# Mutations in a minibinder against the transcriptional regulator RipA

## The starting design

The starting design is a helical minibinder of 92 residues, modeled against the HTH-type transcriptional regulator RipA from Actinomycetes.

Target sequence: MPTDPRARAIAEQLIAHPADQRELTAWADHVHAGVRTLSRLFRAETGLSFATWRTQVRIRAAIPMLAGGTPVNAAARAVGYRKPSAFIAAFRRVTGHTPGTYLTTPR

Starting binder sequence: MPETEEEIYEKYYKKVSKVLEKILKEVKKGNKKGAEKLMKELEKLEKEYEKEIKKVLKPHYLLREGAGGPLAFRILYYIAVGKKAYRLLKKQ

Modelled complex:
Amino acid sequence: MPTDPRARAIAEQLIAHPADQRELTAWADHVHAGVRTLSRLFRAETGLSFATWRTQVRIRAAIPMLAGGTPVNAAARAVGYRKPSAFIAAFRRVTGHTPGTYLTTPR
Amino acid sequence: MPETEEEIYEKYYKKVSKVLEKILKEVKKGNKKGAEKLMKELEKLEKEYEKEIKKVLKPHYLLREGAGGPLAFRILYYIAVGKKAYRLLKKQ
Repeated sequence: MPTDPRARAIAEQLIAHPADQRELTAWADHVHAGVRTLSRLFRAETGLSFATWRTQVRIRAAIPMLAGGTPVNAAARAVGYRKPSAFIAAFRRVTGHTPGTYLTTPR
Repeated sequence: MPETEEEIYEKYYKKVSKVLEKILKEVKKGNKKGAEKLMKELEKLEKEYEKEIKKVLKPHYLLREGAGGPLAFRILYYIAVGKKAYRLLKKQ
């Protein structure tokens, strides 16, 4: 089944700009769609709510930043978290590890 | 029969985990040349994984990329851990 072009447009924007704060209602207005229609599309195509899907996109974007040496607080802000604690909790839930407990931490 | 999404995740989780374990051992020893060789192997696995999973996920790749299961995110994290370990070793 082909991906709906409105859902695709939203996904492209969030993958490119993970810090975008628009909730599904604002996205629905942007692409001229019903909120329930978009919610069903994201769940049908991903198995996830929009909010959960966005969290996974944000954490995915943060991983190479952390590998490149970006500090945890800066990575959190860059992917749309105002509070580092919220980012750390989401990162652990998605990956099974906190960003601050690297196996490579010196000593 | 073509590989499923989950079979690709499991395959690359196993491969990346083994290479990561070797990288961490060489980093602990301070062996820069051994770690560099293994990092090239890890980078090759990363590219292969991305290529294979993208083929399986078409036409839904963009939406499914954001919906990868726990193994998909563990693969990405383990790769990042290996890269960080190697970068820190090179600074010594």

Every structure and binding outcome described here comes from computational prediction, and none is measured.

The binder's helix 3 and the loop before it lie against the target's N-terminal region. Binder H60 hydrogen-bonds to target M1 and T3, L62 rests on R8, E12 and I15, and L63 sits among T3, A11, F42, E45 and W53. Binder E65 forms a salt bridge with target R60. Helix 4 continues from there toward the target's C-terminus, with binder F73 and L76 against R60 and its neighbors, and V81 and K84 against L103 and Y102.

Each variant is made from, and compared with, the best design so far, called the parent. Mutations always refer to the binder.

## K84→R

Should the binder carry K84→R, its predicted affinity holds about steady. The helix 4 lysine packs on target Y102, whereas the arginine only grazes G69, and binder R87 loses its packing on target G68. The charge is conserved and no firm contact is added. The parent stays.

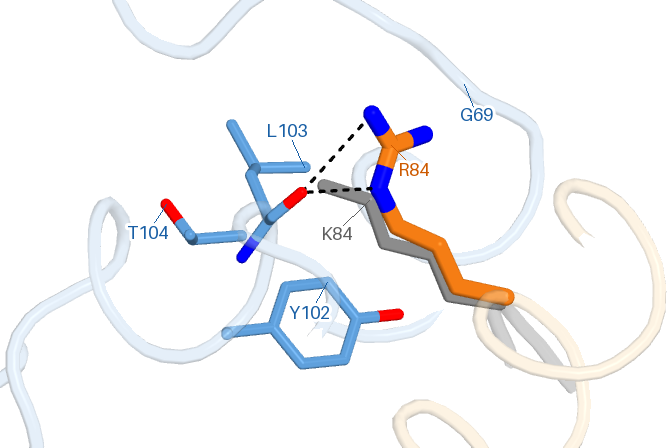
K84→R near target G69, Y102, L103 and T104, with the old side chain in gray, the new one in orange and target residues in blue. These views use one predicted model apiece and draw its polar contacts as dashes; the text counts only contacts that most of the models share.

## H60→N

Under H60→N, the modeled interface becomes stronger. In the loop before helix 3, asparagine gives up the histidine's contacts with target M1 and P2 but keeps the hydrogen bond to T3 and adds another through the backbone. Binder P59 now packs on target P2, and binder F73 and R74 gain target I63 and Y102. A compact polar side chain may let the loop settle more closely. This variant becomes the parent.

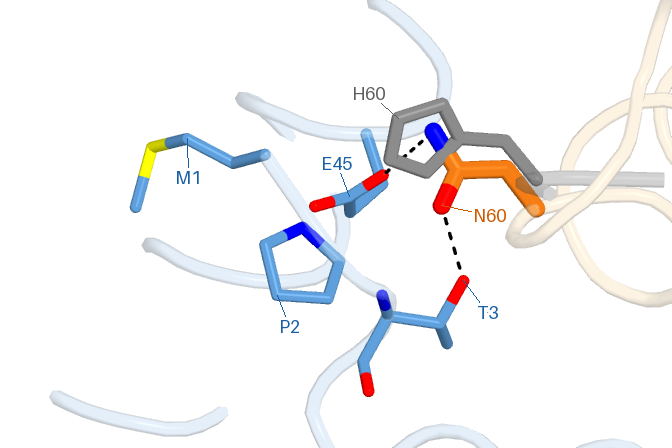
H60→N beside target M1, P2, T3 and E45.

## R64→H

The computed outcome of R64→H is negative for binding. The helix 3 arginine only brushes target E45, and histidine makes no lasting contact. Farther away, binder R74 loses its hold on target T105 and R107. Attraction between arginine and the acidic E45 may matter, but the local contacts explain little. The mutation is dropped.

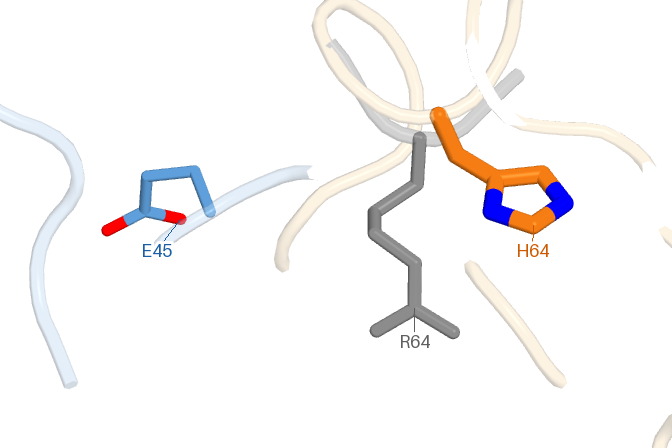
R64→H near target E45.

## L62→A

The modeled complex suggests that L62→A tightens binding. On helix 3, leucine spans target R8, E12 and I15, while alanine sits against A11 and E12. Binder P59 trades its contacts with target P2 and T3 for R8, N60 exchanges its backbone bond to T3 for packing, and L63 gains A7. The smaller side chain probably allows a closer approach to the target's N-terminal helix. A62 is carried forward.

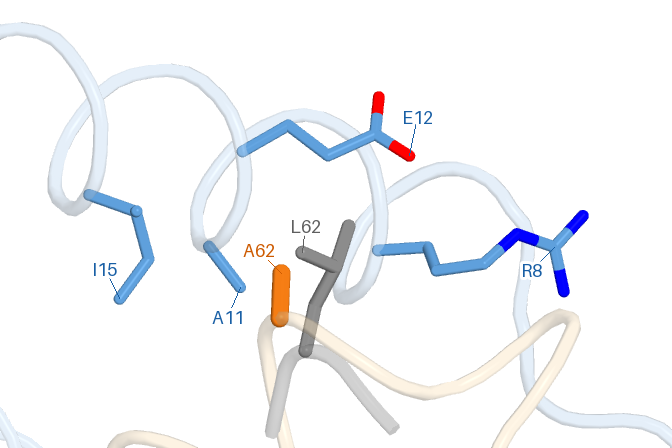
L62→A facing target R8, A11, E12 and I15.

## A72→S/K84→R

With A72→S/K84→R, both on helix 4, affinity is expected to rise. Alanine scarcely reaches target R60, whereas the serine hydroxyl hydrogen-bonds to it. At position 84, lysine packs only on target L103 in this parent, and arginine extends across A67, L103 and T104. K84→R alone was neutral, but in a different parent and with different contacts, so the gain cannot be assigned to either mutation. Both enter the parent.

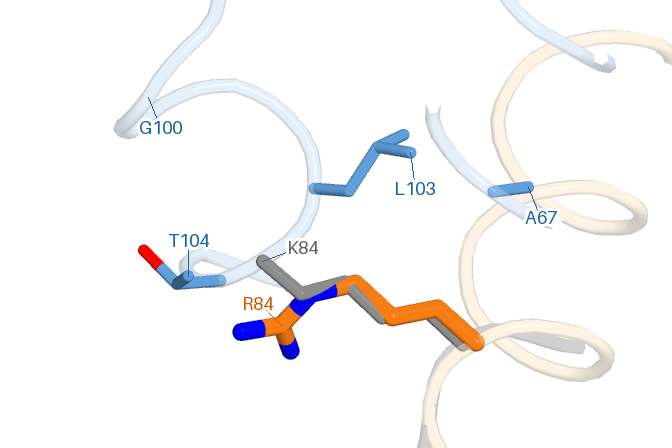
K84→R with target A67, G100, L103 and T104.

## S72→D/R84→Q

Under S72→D/R84→Q, the predicted interface becomes much weaker. Aspartate turns the hydrogen bond with target R60 into a salt bridge, while glutamine keeps L103 but loses A67 and T104. Binder L24 also leaves target P106, and binder P59 and L63 leave target R8. The salt bridge does not save the pair. Either the cost of partly burying a carboxylate or the loss of arginine's reach and charge could be responsible. Neither mutation is kept.

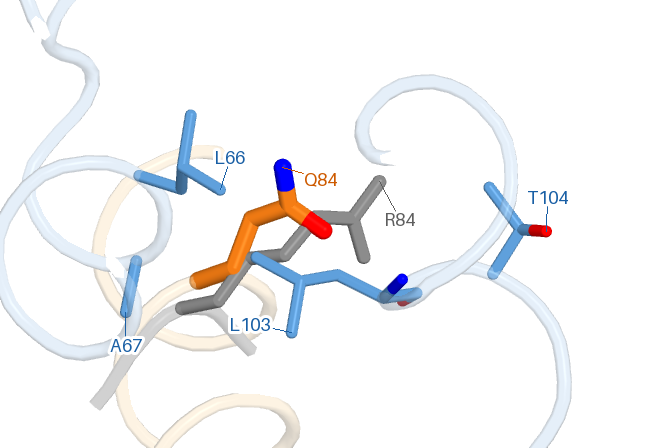
R84→Q with target L66, A67, L103 and T104.

## E65→L/Y77→N

E65→L/Y77→N is computed to be positive for binding. Leucine on helix 3 gives up the salt bridge to target R60, keeps the backbone hydrogen bond, and packs on I15 and R60, whose long stem offers nonpolar surface.

On helix 4, the parent's tyrosine lies across target Y102, L103, P106 and R107 and bonds to the backbone of Y102 and T105. Asparagine covers less, but its amide bonds to the backbone of Y102 and R107. Binder L20, F73 and R74 also gain contacts with this C-terminal stretch, though A80 loses target L103. Either substitution could supply the gain, and both are carried forward.

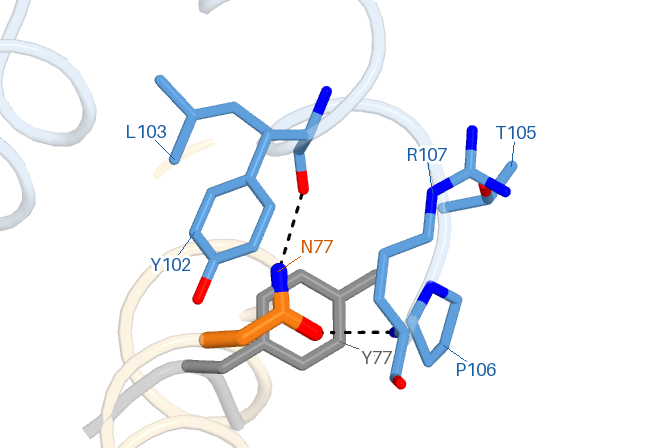
Y77→N among target Y102, L103, T105, P106 and R107.

## A62→K/R74→N

The model suggests that A62→K/R74→N loosens binding greatly, and it cannot place the variant with confidence. In the parent, A62 lies against target A11 and E12, and R74 on helix 4 packs on target R107. Lysine may be too long for a site where alanine outperforms leucine, and asparagine may be too short to reach R107, but these effects cannot be separated. The parent is unchanged.

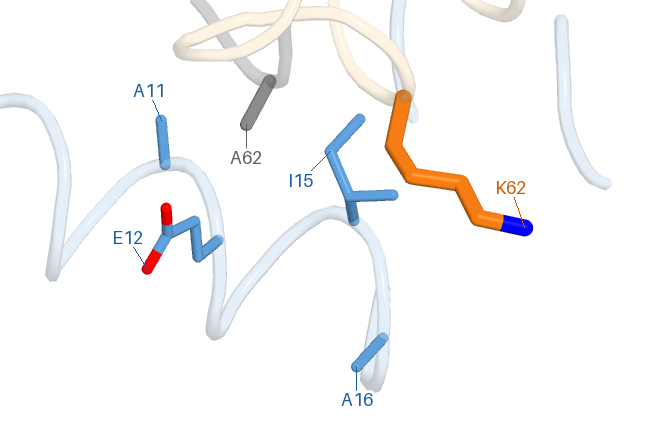
A62→K laid onto the parent's pose, with target A11, E12, I15 and A16.

## L63→Y/N77→F

Should the binder carry L63→Y/N77→F, its predicted affinity falls sharply. Tyrosine stays in the leucine's pocket and bonds to the backbone of target R8, but no longer packs on F42. Phenylalanine spreads over target I63, A67, Y102, L103 and P106, yet cannot make the asparagine's side-chain hydrogen bonds. Binder L20 and L24, on helix 1, both lose target P106. The rings may disturb the fit at either site, and the pair is discarded.

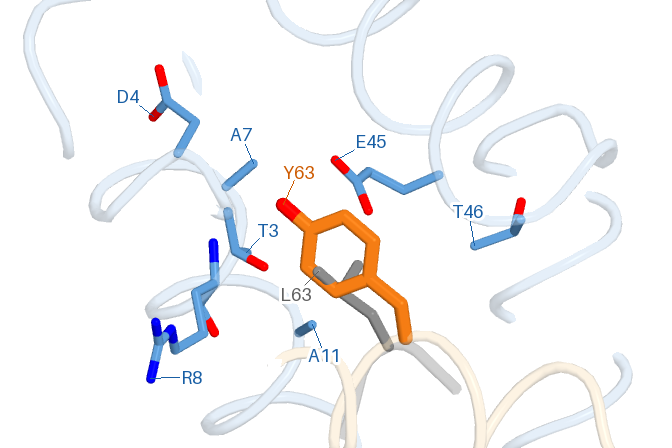
L63→Y among target T3, D4, A7, R8, A11, E45 and T46.

## R84→L

Under R84→L, the modeled interface becomes far weaker. Leucine packs on the same target residues as arginine, A67 and L103, while binder L24 loses target P106 and binder R87 loses target G69. Nonpolar packing alone appears insufficient here. A long, positively charged side chain may be what counts, which would also fit the earlier parity of lysine and arginine and the decline in the glutamine variant. R84 stays.

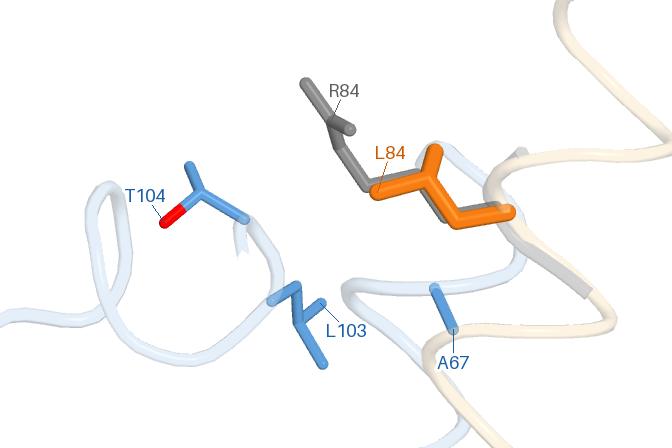
R84→L against target A67, L103 and T104.

## F73→K/R84→K

The computed outcome of F73→K/R84→K is strongly negative, with no reliable binding mode. The parent's F73 packs on target R60, I63 and V94, and R84 on target A67 and L103. Lysine at 73 would put a positive charge on a largely nonpolar patch beside an arginine. That is the likelier cause, since earlier parents tolerate K84, although the pair does not prove it. Both are rejected.

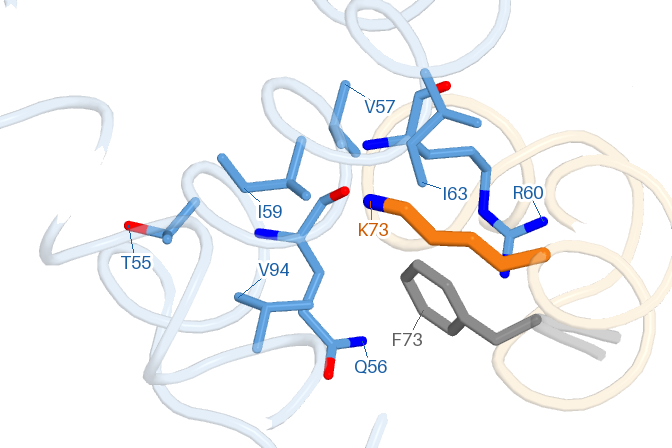
F73→K laid onto the parent's pose, with target T55, Q56, V57, I59, R60, I63 and V94.

## R74→Y

The modeled complex indicates that R74→Y loosens binding considerably. Arginine packs on target R107, while tyrosine finds no stable partner. Binder L20 and L24 lose target P106, and binder F73 loses its backbone bond to Y102. The long, flexible arginine appears to help hold the target's tail in a way that a rigid ring cannot. R74 is retained.

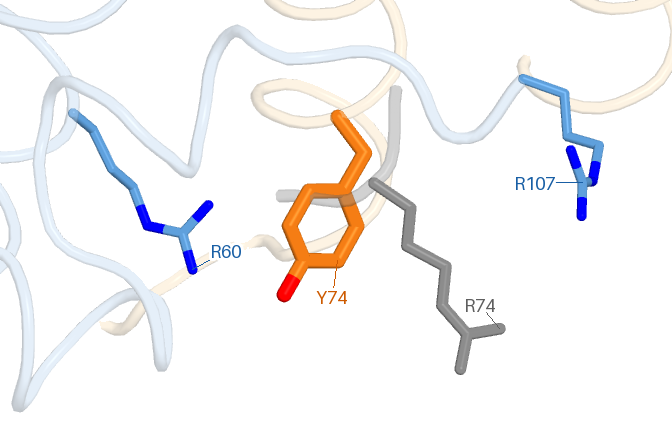
R74→Y near target R60 and R107.

## Y78→D

With Y78→D, affinity is expected to fall. The helix 4 tyrosine packs on target P106 and R107, and aspartate engages neither, despite the positive charge of R107. Binder A80 gains target L103, but N77 loses its bonds to the backbone of Y102 and R107, and F73 its bond to Y102. The ring probably supports the tail where these bonds can form. The parent stands.

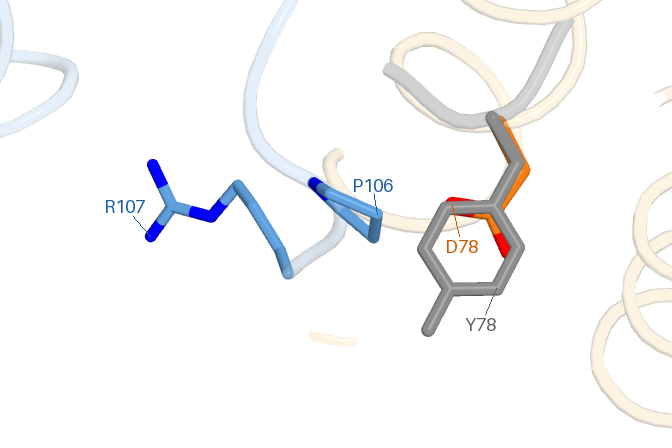
Y78→D beside target P106 and R107.

## G66→V

Under G66→V, the predicted interface becomes weaker. The helix 3 glycine makes a backbone hydrogen bond to target Q56. Valine replaces it with packing on W53, Q56, V57 and R60, while binder F73 loses target I63. Although valine touches more of the target, its branched side chain may prop the surfaces apart or strain the binder's backbone. G66 remains.

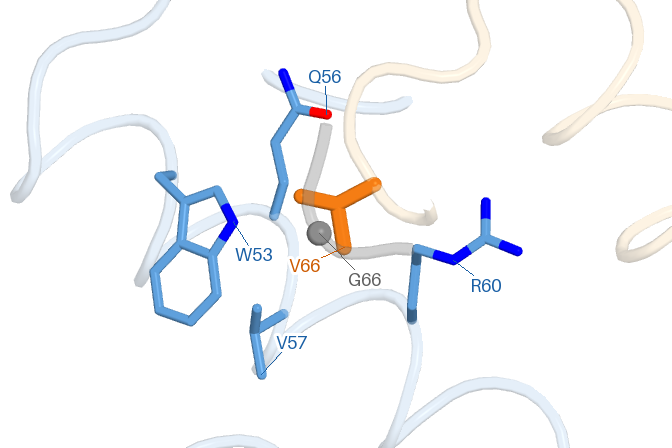
G66→V against target W53, Q56, V57 and R60.

## L20→V/N77→M

L20→V/N77→M is computed to be negative for binding. On helix 1, the shorter valine loses the leucine's contact with target P106. Methionine packs on target I63, T95 and Y102 but forfeits the asparagine's hydrogen bonds, and binder F73 and V81 also lose contacts with the tail. Both mutations plausibly loosen the hold on the target's C-terminus, in unknown proportion. Neither is adopted.

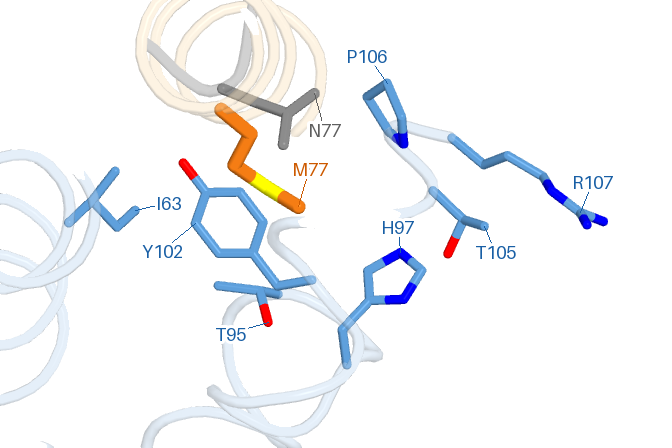
N77→M with target I63, T95, H97, Y102, T105, P106 and R107.

## G66→L/A67→I

The model suggests that G66→L/A67→I loosens binding severely, leaving the binder's placement uncertain. In the parent, G66 bonds to target Q56 and binder A67 packs on target T46. Larger side chains at these adjacent helix 3 positions probably crowd a close approach. This agrees with G66→V, although the share of A67→I is unknown. The pair is set aside.

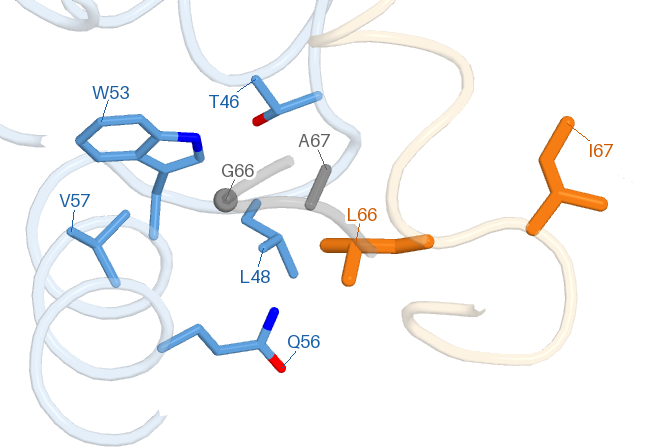
G66→L/A67→I laid onto the parent's pose, with target T46, L48, W53, Q56 and V57.

## L76→M

Should the binder carry L76→M, its predicted affinity falls. Both side chains pack on target R60 and I63 from helix 4, so the local contacts do not explain the result. Elsewhere, binder N77 gains a backbone bond to target Y102, while binder L24, P59 and V81 lose target P106, R8 and T105, respectively. The more flexible methionine may seat the helix less firmly. L76 is kept.

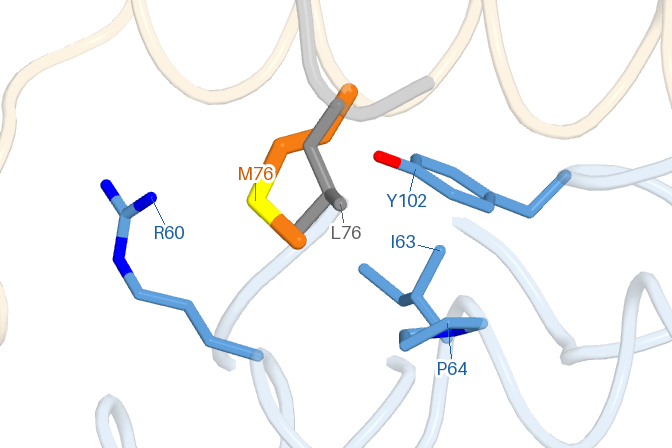
L76→M with target R60, I63, P64 and Y102.

## The final design

The best design carries H60→N/L62→A/E65→L/A72→S/Y77→N/K84→R. It is predicted to bind far better than the starting design, and its interface is modeled with confidence.

Final binder sequence: MPETEEEIYEKYYKKVSKVLEKILKEVKKGNKKGAEKLMKELEKLEKEYEKEIKKVLKPNYALRLGAGGPLSFRILNYIAVGKRAYRLLKKQ

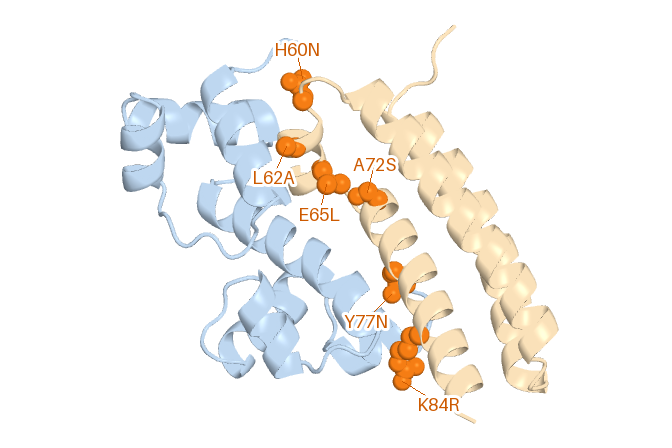
The whole final complex, with the target in pale blue, the binder in pale orange and the side chains that differ from the start as orange spheres.

## What the predictions favor against RipA

Along the target's N-terminal region, the predictions favor a close fit. Binder N60 supplies compact hydrogen bonding to target M1 and T3, A62 stays small against A11 and E12, and L63 fills the pocket lined by A7, A11, F42 and T46. Glycine suits position 66, and the lightly touching R64 fares better than histidine.

Around target R60 and I63, the favored surface is mostly nonpolar, made of binder L65, F73 and L76, with S72 offering a neutral hydrogen bond. Support for L65 and S72 comes only from paired mutations, but a salt bridge to R60 appears unnecessary.

At the target's C-terminal stretch, Y102 to R107, the predictions favor long arginine at binder position 74, an aromatic ring at 78 and a long basic side chain at 84, with L20, L24 and V81 packing on target P106. Backbone hydrogen bonding from N77 also appears helpful, though position 77 is never changed alone.

The predictions argue against bulk at binder positions 62 and 66, tyrosine at 74, methionine at 76, aspartate at 78 and an uncharged residue at 84. Paired variants add caution about charge at 72 or 73, larger side chains at 63 or 67, and nonpolar replacements for N77. Extra contacts at a mutated residue are a poor guide when they come at the cost of the hold on the target's tail.